Antibody Fv variants against the cobalamin biosynthesis protein CbiX

The target is CbiX from an unclassified member of Candidatus Omnitrophota, and the sequence used may be a single domain of the protein. The site spans helices, strands and loops, mixing charged side chains with tyrosines and small nonpolar residues. All structures and binding outcomes here are computed predictions, and none has been measured.

Target sequence: MKHFLVVSHGSRSPKTKQEMTALVAKLKEKVRSGQVSYAFLEIESPSIPQAVDNSVKEGAAEIVLVLNFLNPGRHVDEDVPRIVQEAQKKYPKVSFRITQPVGQHSKIVDLFLDMM

Starting Fv: VH: QVQLQQSDAELVKPGASVKISCKASGYTFTDYKIHWAKQKPEQGLEWIGYIEPVKGDTKYNEKFKGKATLTADKSSSTAYMQLNSLTSEDSAVYFCKRGRIDHWGQGTTLTVSS VL: DIQMTQSPASLSVSVGETVTITCRASENIEFVLAWYQQKQGKSPQLLVYAADQLEDGVPSRFSGSGSGTQYSLKINSLQSEDFGSYYCQHLKDLPLTFGGGTRLEIK

The prefixes H: and L: mark the heavy and light chains, and unprefixed residues belong to the target. Numbering is sequential along each chain and follows no antibody scheme. Each variant is built on and compared with the reference, the best design up to that point.

At the start, H:D31, H:Y32 and H:K33 in CDR-H1 hydrogen-bond to Y38, N54 and Q35 respectively. In CDR-H3, H:R100 pairs with E58 and H:I101 leans on K57. On the light chain, L:F31 covers A61, K93 and V94, while the framework residue L:Y49 lies against V56, K57 and Y91. L:D52 and L:E55 form salt bridges with K93 and K57 respectively.

With H:D31Y/H:D102E, predicted binding improves. H:D31 offers only a hydrogen bond to Y38, whereas the tyrosine rests against S37, Y38 and P46 and bonds to the Y38 backbone. In CDR-H3, H:D102 hardly reaches K57, but the longer glutamate forms a salt bridge with it. H:E52 also gains a bridge to K28, although the bonds from H:Y32 to N54 and L:G66 to K93 go. Added buried surface and charge pairing may both help. This variant becomes the reference.

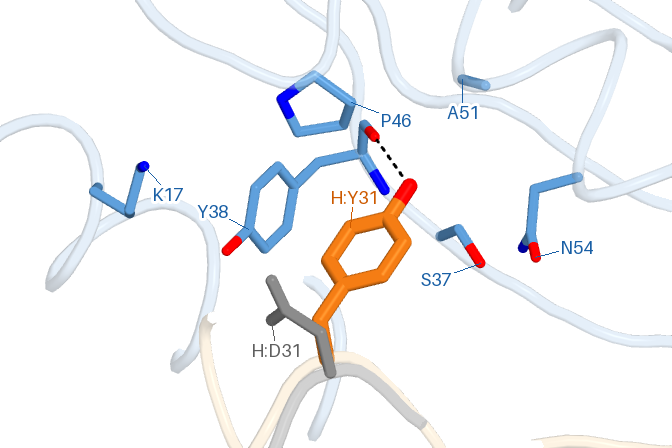
H:D31Y near K17, S37, Y38 and P46, with the old side chain in gray, the new one in orange and target residues in blue. These views use one predicted model apiece and draw its polar contacts as dashes; a bond that most other predictions lack is treated as absent in the text.

According to the structural model, H:T28S/H:K55D leaves binding essentially unaffected. H:T28 in CDR-H1 only grazes K17 and Y38, and serine makes no lasting contact. In CDR-H2, aspartate gives up the salt bridge from H:K55 to E29, which suggests that this pair contributes little. The reference stays.

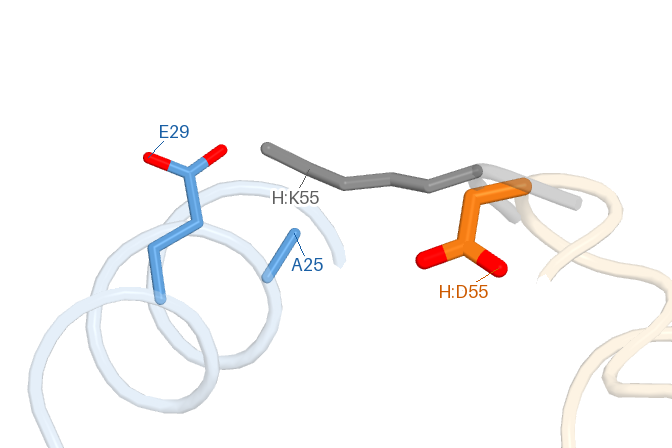
H:K55D beside A25 and E29.

H:R100K/L:Q53Y: no clear change in predicted binding. Lysine keeps the backbone hydrogen bonding to E58 but loses the arginine's salt bridge and its contact with M1. In CDR-L2, tyrosine preserves the glutamine's contacts with the K90 backbone and Y91 and adds K93, while L:F31 slips off V94. Either these changes are minor or they cancel, and neither replacement is kept.

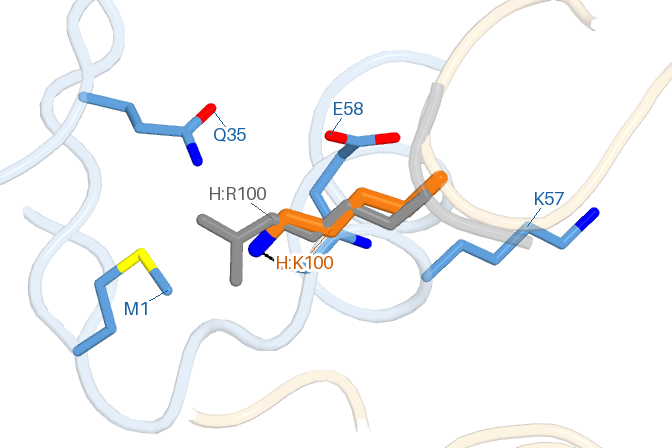
H:R100K with M1, Q35, K57 and E58.

L:D52T/L:L91W is predicted to weaken binding sharply. The model cannot place this variant reliably, so its contacts are unknown. Threonine removes the CDR-L2 charge that pairs with K93, and tryptophan adds bulk in CDR-L3 where leucine just brushes K57 and G59. Lost charge pairing and crowding are both possible causes. The pair is dropped.

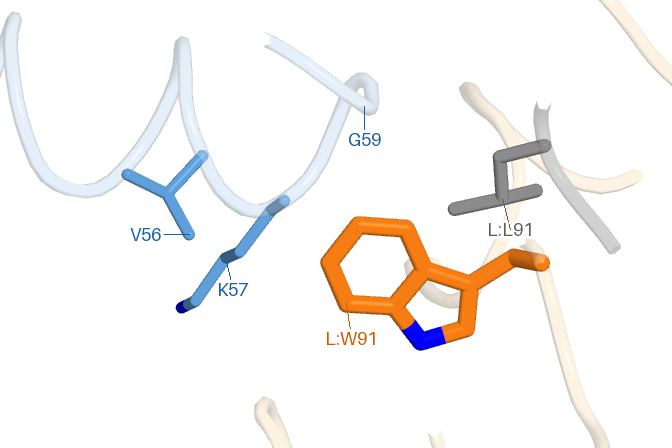
L:L91W near V56, K57 and G59.

With H:Y31E/L:F31Y, modelled binding falls steeply. H:E31 still touches and hydrogen-bonds to Y38 but leaves S37 and P46. L:Y31, in CDR-L1, keeps K93 but loses A61 and V94, perhaps because its hydroxyl suits that nonpolar patch poorly. The CDR-H2 bridges to K28 and E29 also disappear. Both chains give up contact, and the reference stands.

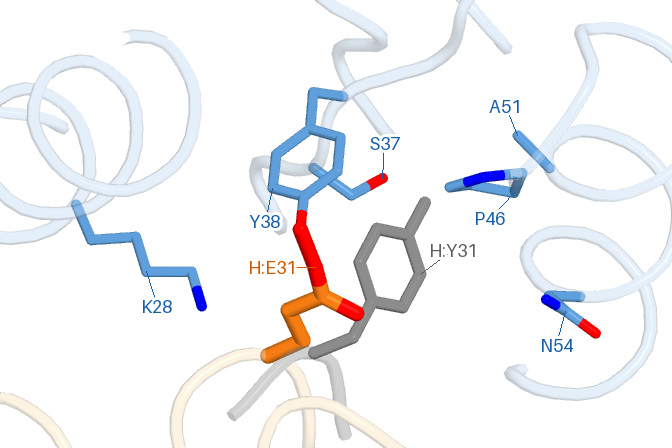
H:Y31E with S37, Y38 and P46.

In the structural model, H:V54F/L:F31L greatly decreases binding, and no dependable pose emerges. H:V54 in CDR-H2 sits at the edge of contact with the helix residues T21 and A25, where a ring may not fit. Leucine stays hydrophobic but lacks the flat face that L:F31 presents to A61, K93 and V94. These explanations are tentative, and the variant is set aside.

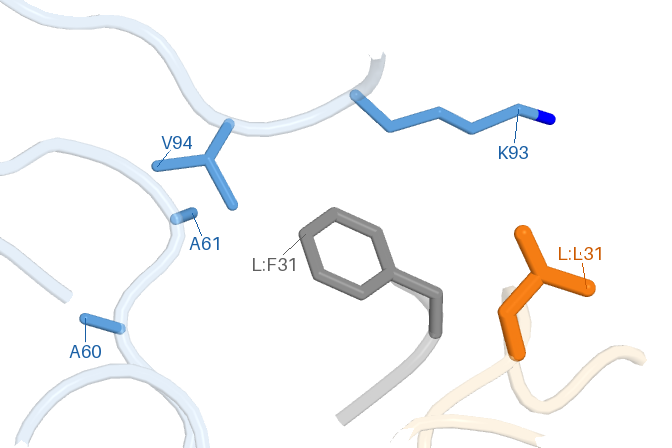
L:F31L next to A60, A61, K93 and V94.

H:R100W/H:E102L: a much worse predicted binder. Tryptophan still touches M1 and hydrogen-bonds to E58, and leucine still touches K57, but both salt bridges are gone. Lysine at H:100 has already shed the E58 bridge without evident cost, so the bulk of tryptophan or the loss of negative charge near K57 is the likelier cause. Neither is carried forward.

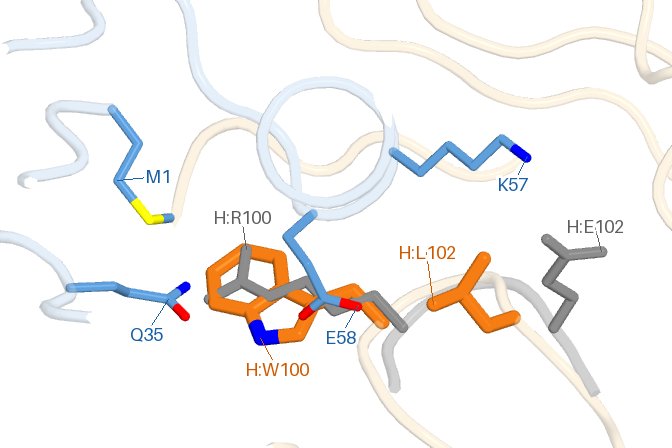
H:R100W/H:E102L with M1, Q35, K57 and E58.

H:Y31S/L:F31Y weakens predicted binding by a wide margin. Serine hydrogen-bonds to Y38 but cannot cover the surface that tyrosine does, and L:Y31 again touches only K93. The contacts of H:Y32 with N54 and H:K55 with E29 also lapse. Because L:F31Y accompanies both this replacement and H:Y31E, it could account for much of either loss. The reference is unchanged.

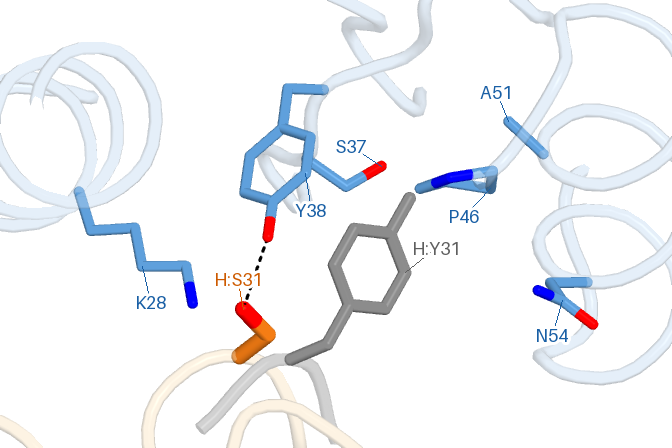
H:Y31S near S37, Y38 and P46.

With H:K55T/H:R100G, binding is predicted to improve. Threonine trades the E29 bridge for contact with A25 and K28, and H:E52 settles against K28 too. Glycine keeps only the backbone hydrogen bond to E58, but H:K33 now forms a salt bridge with that glutamate and H:H35 hydrogen-bonds to it. Removing the arginine plausibly lets these neighbours reach E58. The variant becomes the reference, even though H:I101 and H:E102 no longer rest against K57.

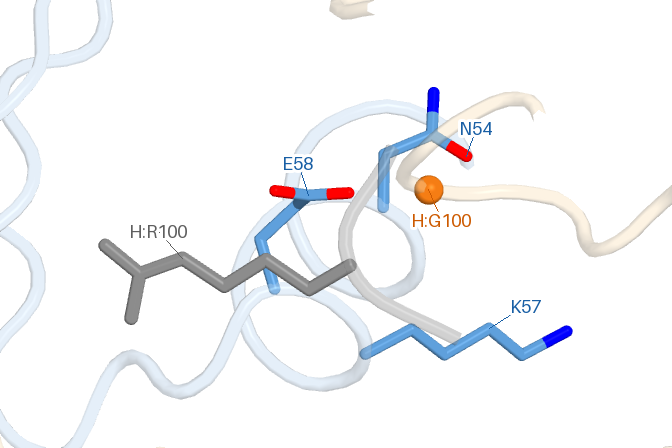
H:R100G with N54, K57 and E58, the earlier binder superimposed on the new pose.

By the model's estimate, H:Y31D/L:L91I decreases binding. The restored aspartate pairs with K17 and hydrogen-bonds to Y38 but abandons S37 and P46. L:I91 keeps the leucine's contact with E58 and adds G59. Meanwhile H:E52, H:V54 and H:T55 all lose their packing against K28. A new salt bridge apparently does not make up for the lost surface, and the pair is discarded.

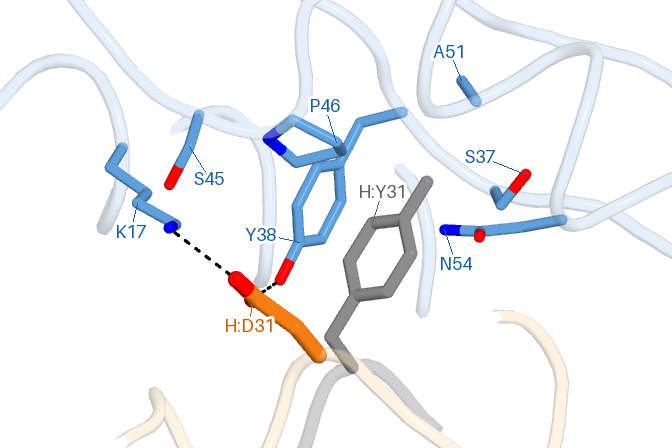
H:Y31D with K17, S37, Y38 and P46.

L:F31S/L:K92N: a worse binder by prediction. Serine touches and hydrogen-bonds to K93 but leaves A61 and V94 uncovered. At L:92 in CDR-L3, lysine and asparagine alike only skim M1. The missing phenyl ring is therefore the more probable cause, though it is not tested alone. The reference holds.

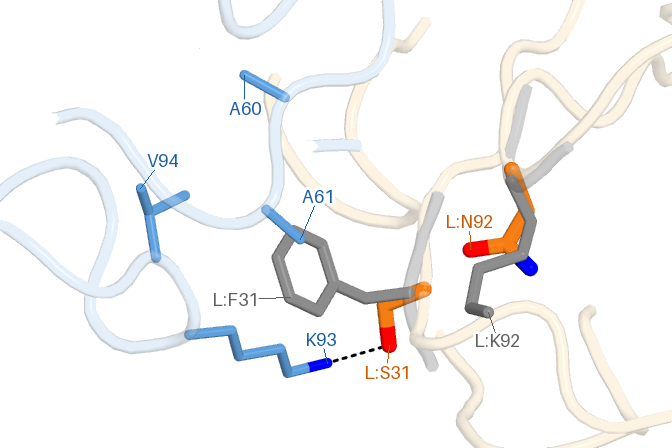
L:F31S/L:K92N, shown with A60, A61, K93 and V94.

H:Y31W/H:E52L is expected to weaken binding severely. Tryptophan keeps Y38 but turns toward T21 and V24, away from S37, P46 and the Y38 backbone. Leucine in CDR-H2 still touches K28 but cannot pair with its charge. A larger ring seemingly does not compensate for these losses, and neither replacement is retained.

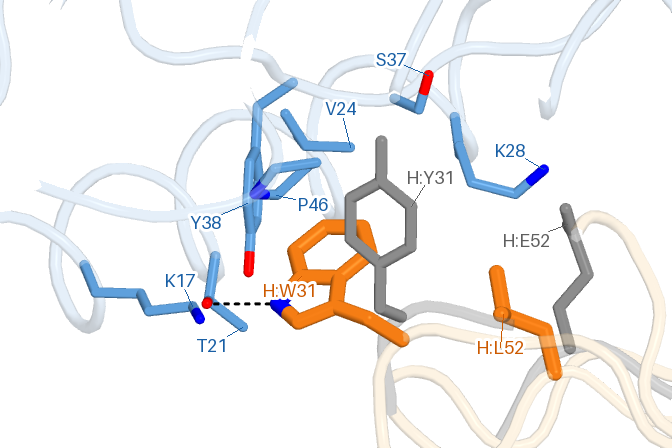
H:Y31W/H:E52L with T21, V24, K28 and Y38.

With H:I101D/H:E102D, computed binding improves. In the reference, H:I101 touches N54 and bonds to it through the backbone. Aspartate instead forms a salt bridge with K57, giving CDR-H3 a charged link to that lysine again. H:Y32 regains its hydrogen bond to N54, while H:H35 loses its bond to E58. Neither acid at H:102 holds a contact, so H:D101 is the likelier contributor. Both replacements enter the reference.

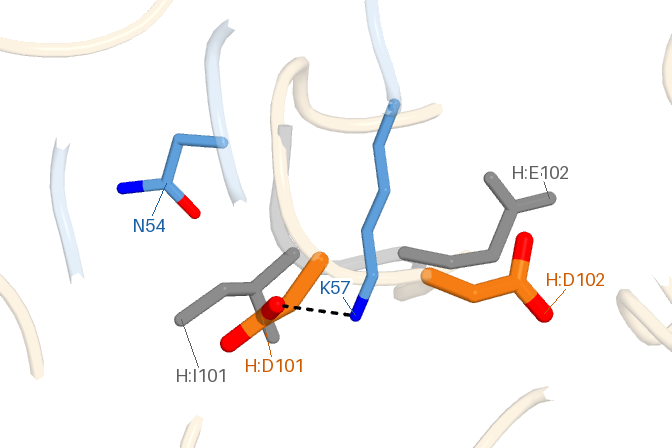
H:I101D/H:E102D beside N54 and K57.

The structural model indicates that H:Y31I/H:E52H decreases binding. Isoleucine touches only Y38, giving up S37, P46 and the backbone bond. Histidine replaces the salt bridge to K28 with hydrogen bonds to K28 and Q35, and H:V54 loses K28. Both seem to be partial substitutes at best, and the reference remains.

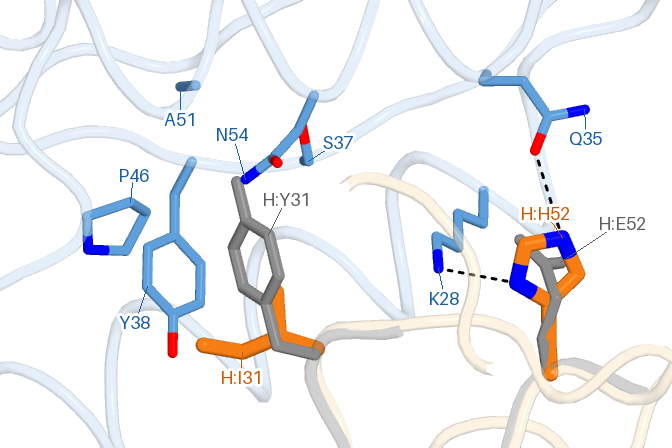
H:Y31I/H:E52H with K28, Q35, S37, Y38 and P46.

H:T28M/L:V32F: predicted binding is about the same. Methionine stays peripheral, near K17 and E44. In CDR-L1, phenylalanine extends the valine's contact with G59 to A60 and A61. H:Y31 also shifts, exchanging S37, P46 and the Y38 backbone bond for M20, F40 and E44. The wider light-chain contact brings no net gain, possibly because the shift offsets it. The variant is not adopted.

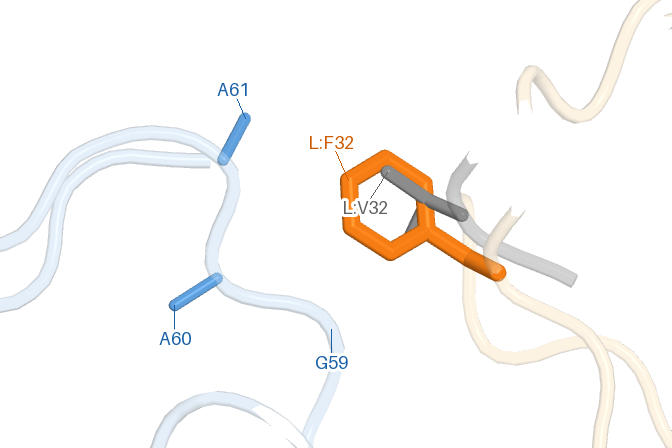
L:V32F against G59, A60 and A61.

H:T55W/H:G100N strongly weakens modelled binding. Tryptophan spreads beyond A25 and K28 onto T21, V24, S37 and Y38, while H:Y31 leaves S37 and Y38 for K17 and S45. The two rings may be competing for the same surface. Asparagine keeps the backbone bond to E58, so the contacts reveal no cost there, though one cannot be excluded. The reference is kept.

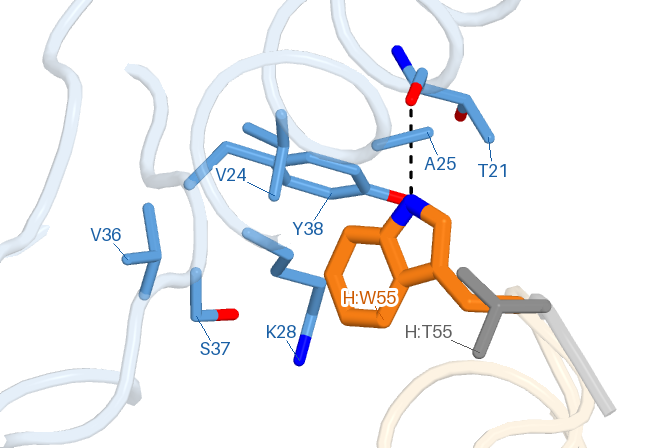
H:T55W with T21, V24, A25, K28, S37 and Y38, the earlier binder superimposed on the new pose.

With H:V54Y/L:Y49M, predicted binding drops a long way, and the pose is too uncertain to read. Methionine lacks the ring that L:Y49 sets against V56, K57 and Y91, and the hydroxyl that bonds to Y91. Tyrosine at H:54 may crowd the helix where valine meets K28. Either could be responsible, and both are dropped.

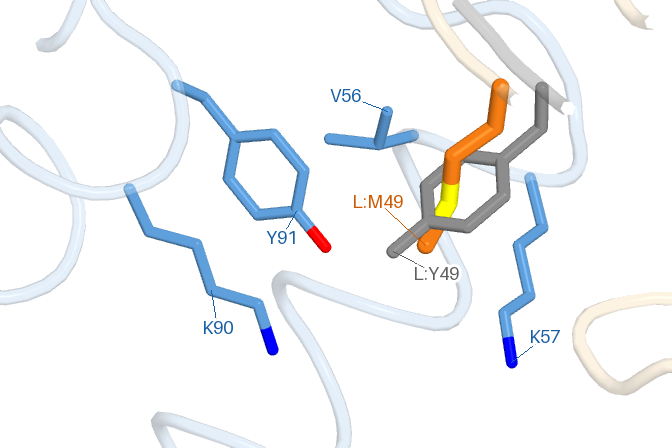
L:Y49M with V56, K57, K90 and Y91.

The best design overall is the reference established by H:I101D/H:E102D. It differs from the start by H:D31Y/H:K55T/H:R100G/H:I101D, with H:102 back at its original aspartate. It is predicted to bind far better than the starting Fv, and its interface is modelled with confidence.

Final Fv: VH: QVQLQQSDAELVKPGASVKISCKASGYTFTYYKIHWAKQKPEQGLEWIGYIEPVTGDTKYNEKFKGKATLTADKSSSTAYMQLNSLTSEDSAVYFCKRGGDDHWGQGTTLTVSS VL: DIQMTQSPASLSVSVGETVTITCRASENIEFVLAWYQQKQGKSPQLLVYAADQLEDGVPSRFSGSGSGTQYSLKINSLQSEDFGSYYCQHLKDLPLTFGGGTRLEIK

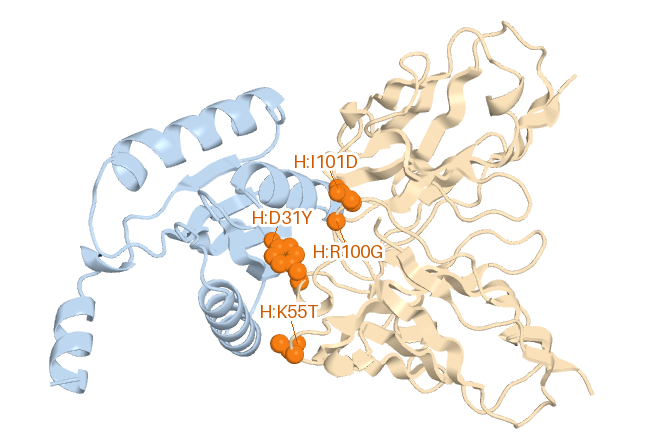
The final complex, with the target in pale blue, the binder in pale orange and side chains that differ from the start as orange spheres.

Every variant changes two positions, so preferences at single positions are inferences. The predictions favor aromatic contacts on both chains: tyrosine at H:31 over S37, Y38 and P46, phenylalanine at L:31 over A61, K93 and V94, and tyrosine at L:49 against V56, K57 and Y91. Every variant that replaces one of these fares worse, even when the substitute is another aromatic.

They also favor acids facing the target's lysines, with H:E52 at K28, H:D101 and L:E55 at K57, and L:D52 at K93. E58 is well served by H:K33 and the backbone of a glycine at H:100, while compact H:V54 and H:T55 suit the helix around K28. H:Y32, H:K33 and L:E55 are never varied, so their support comes from contacts alone.

The predictions disfavor large rings at H:54, H:55, H:100 and L:91, and removal of the acids that pair with lysines. Rings at L:32 and L:53, and changes at H:28, appear tolerated without benefit. Above all, they favor additions that leave the existing aromatic contacts and lysine pairings in place.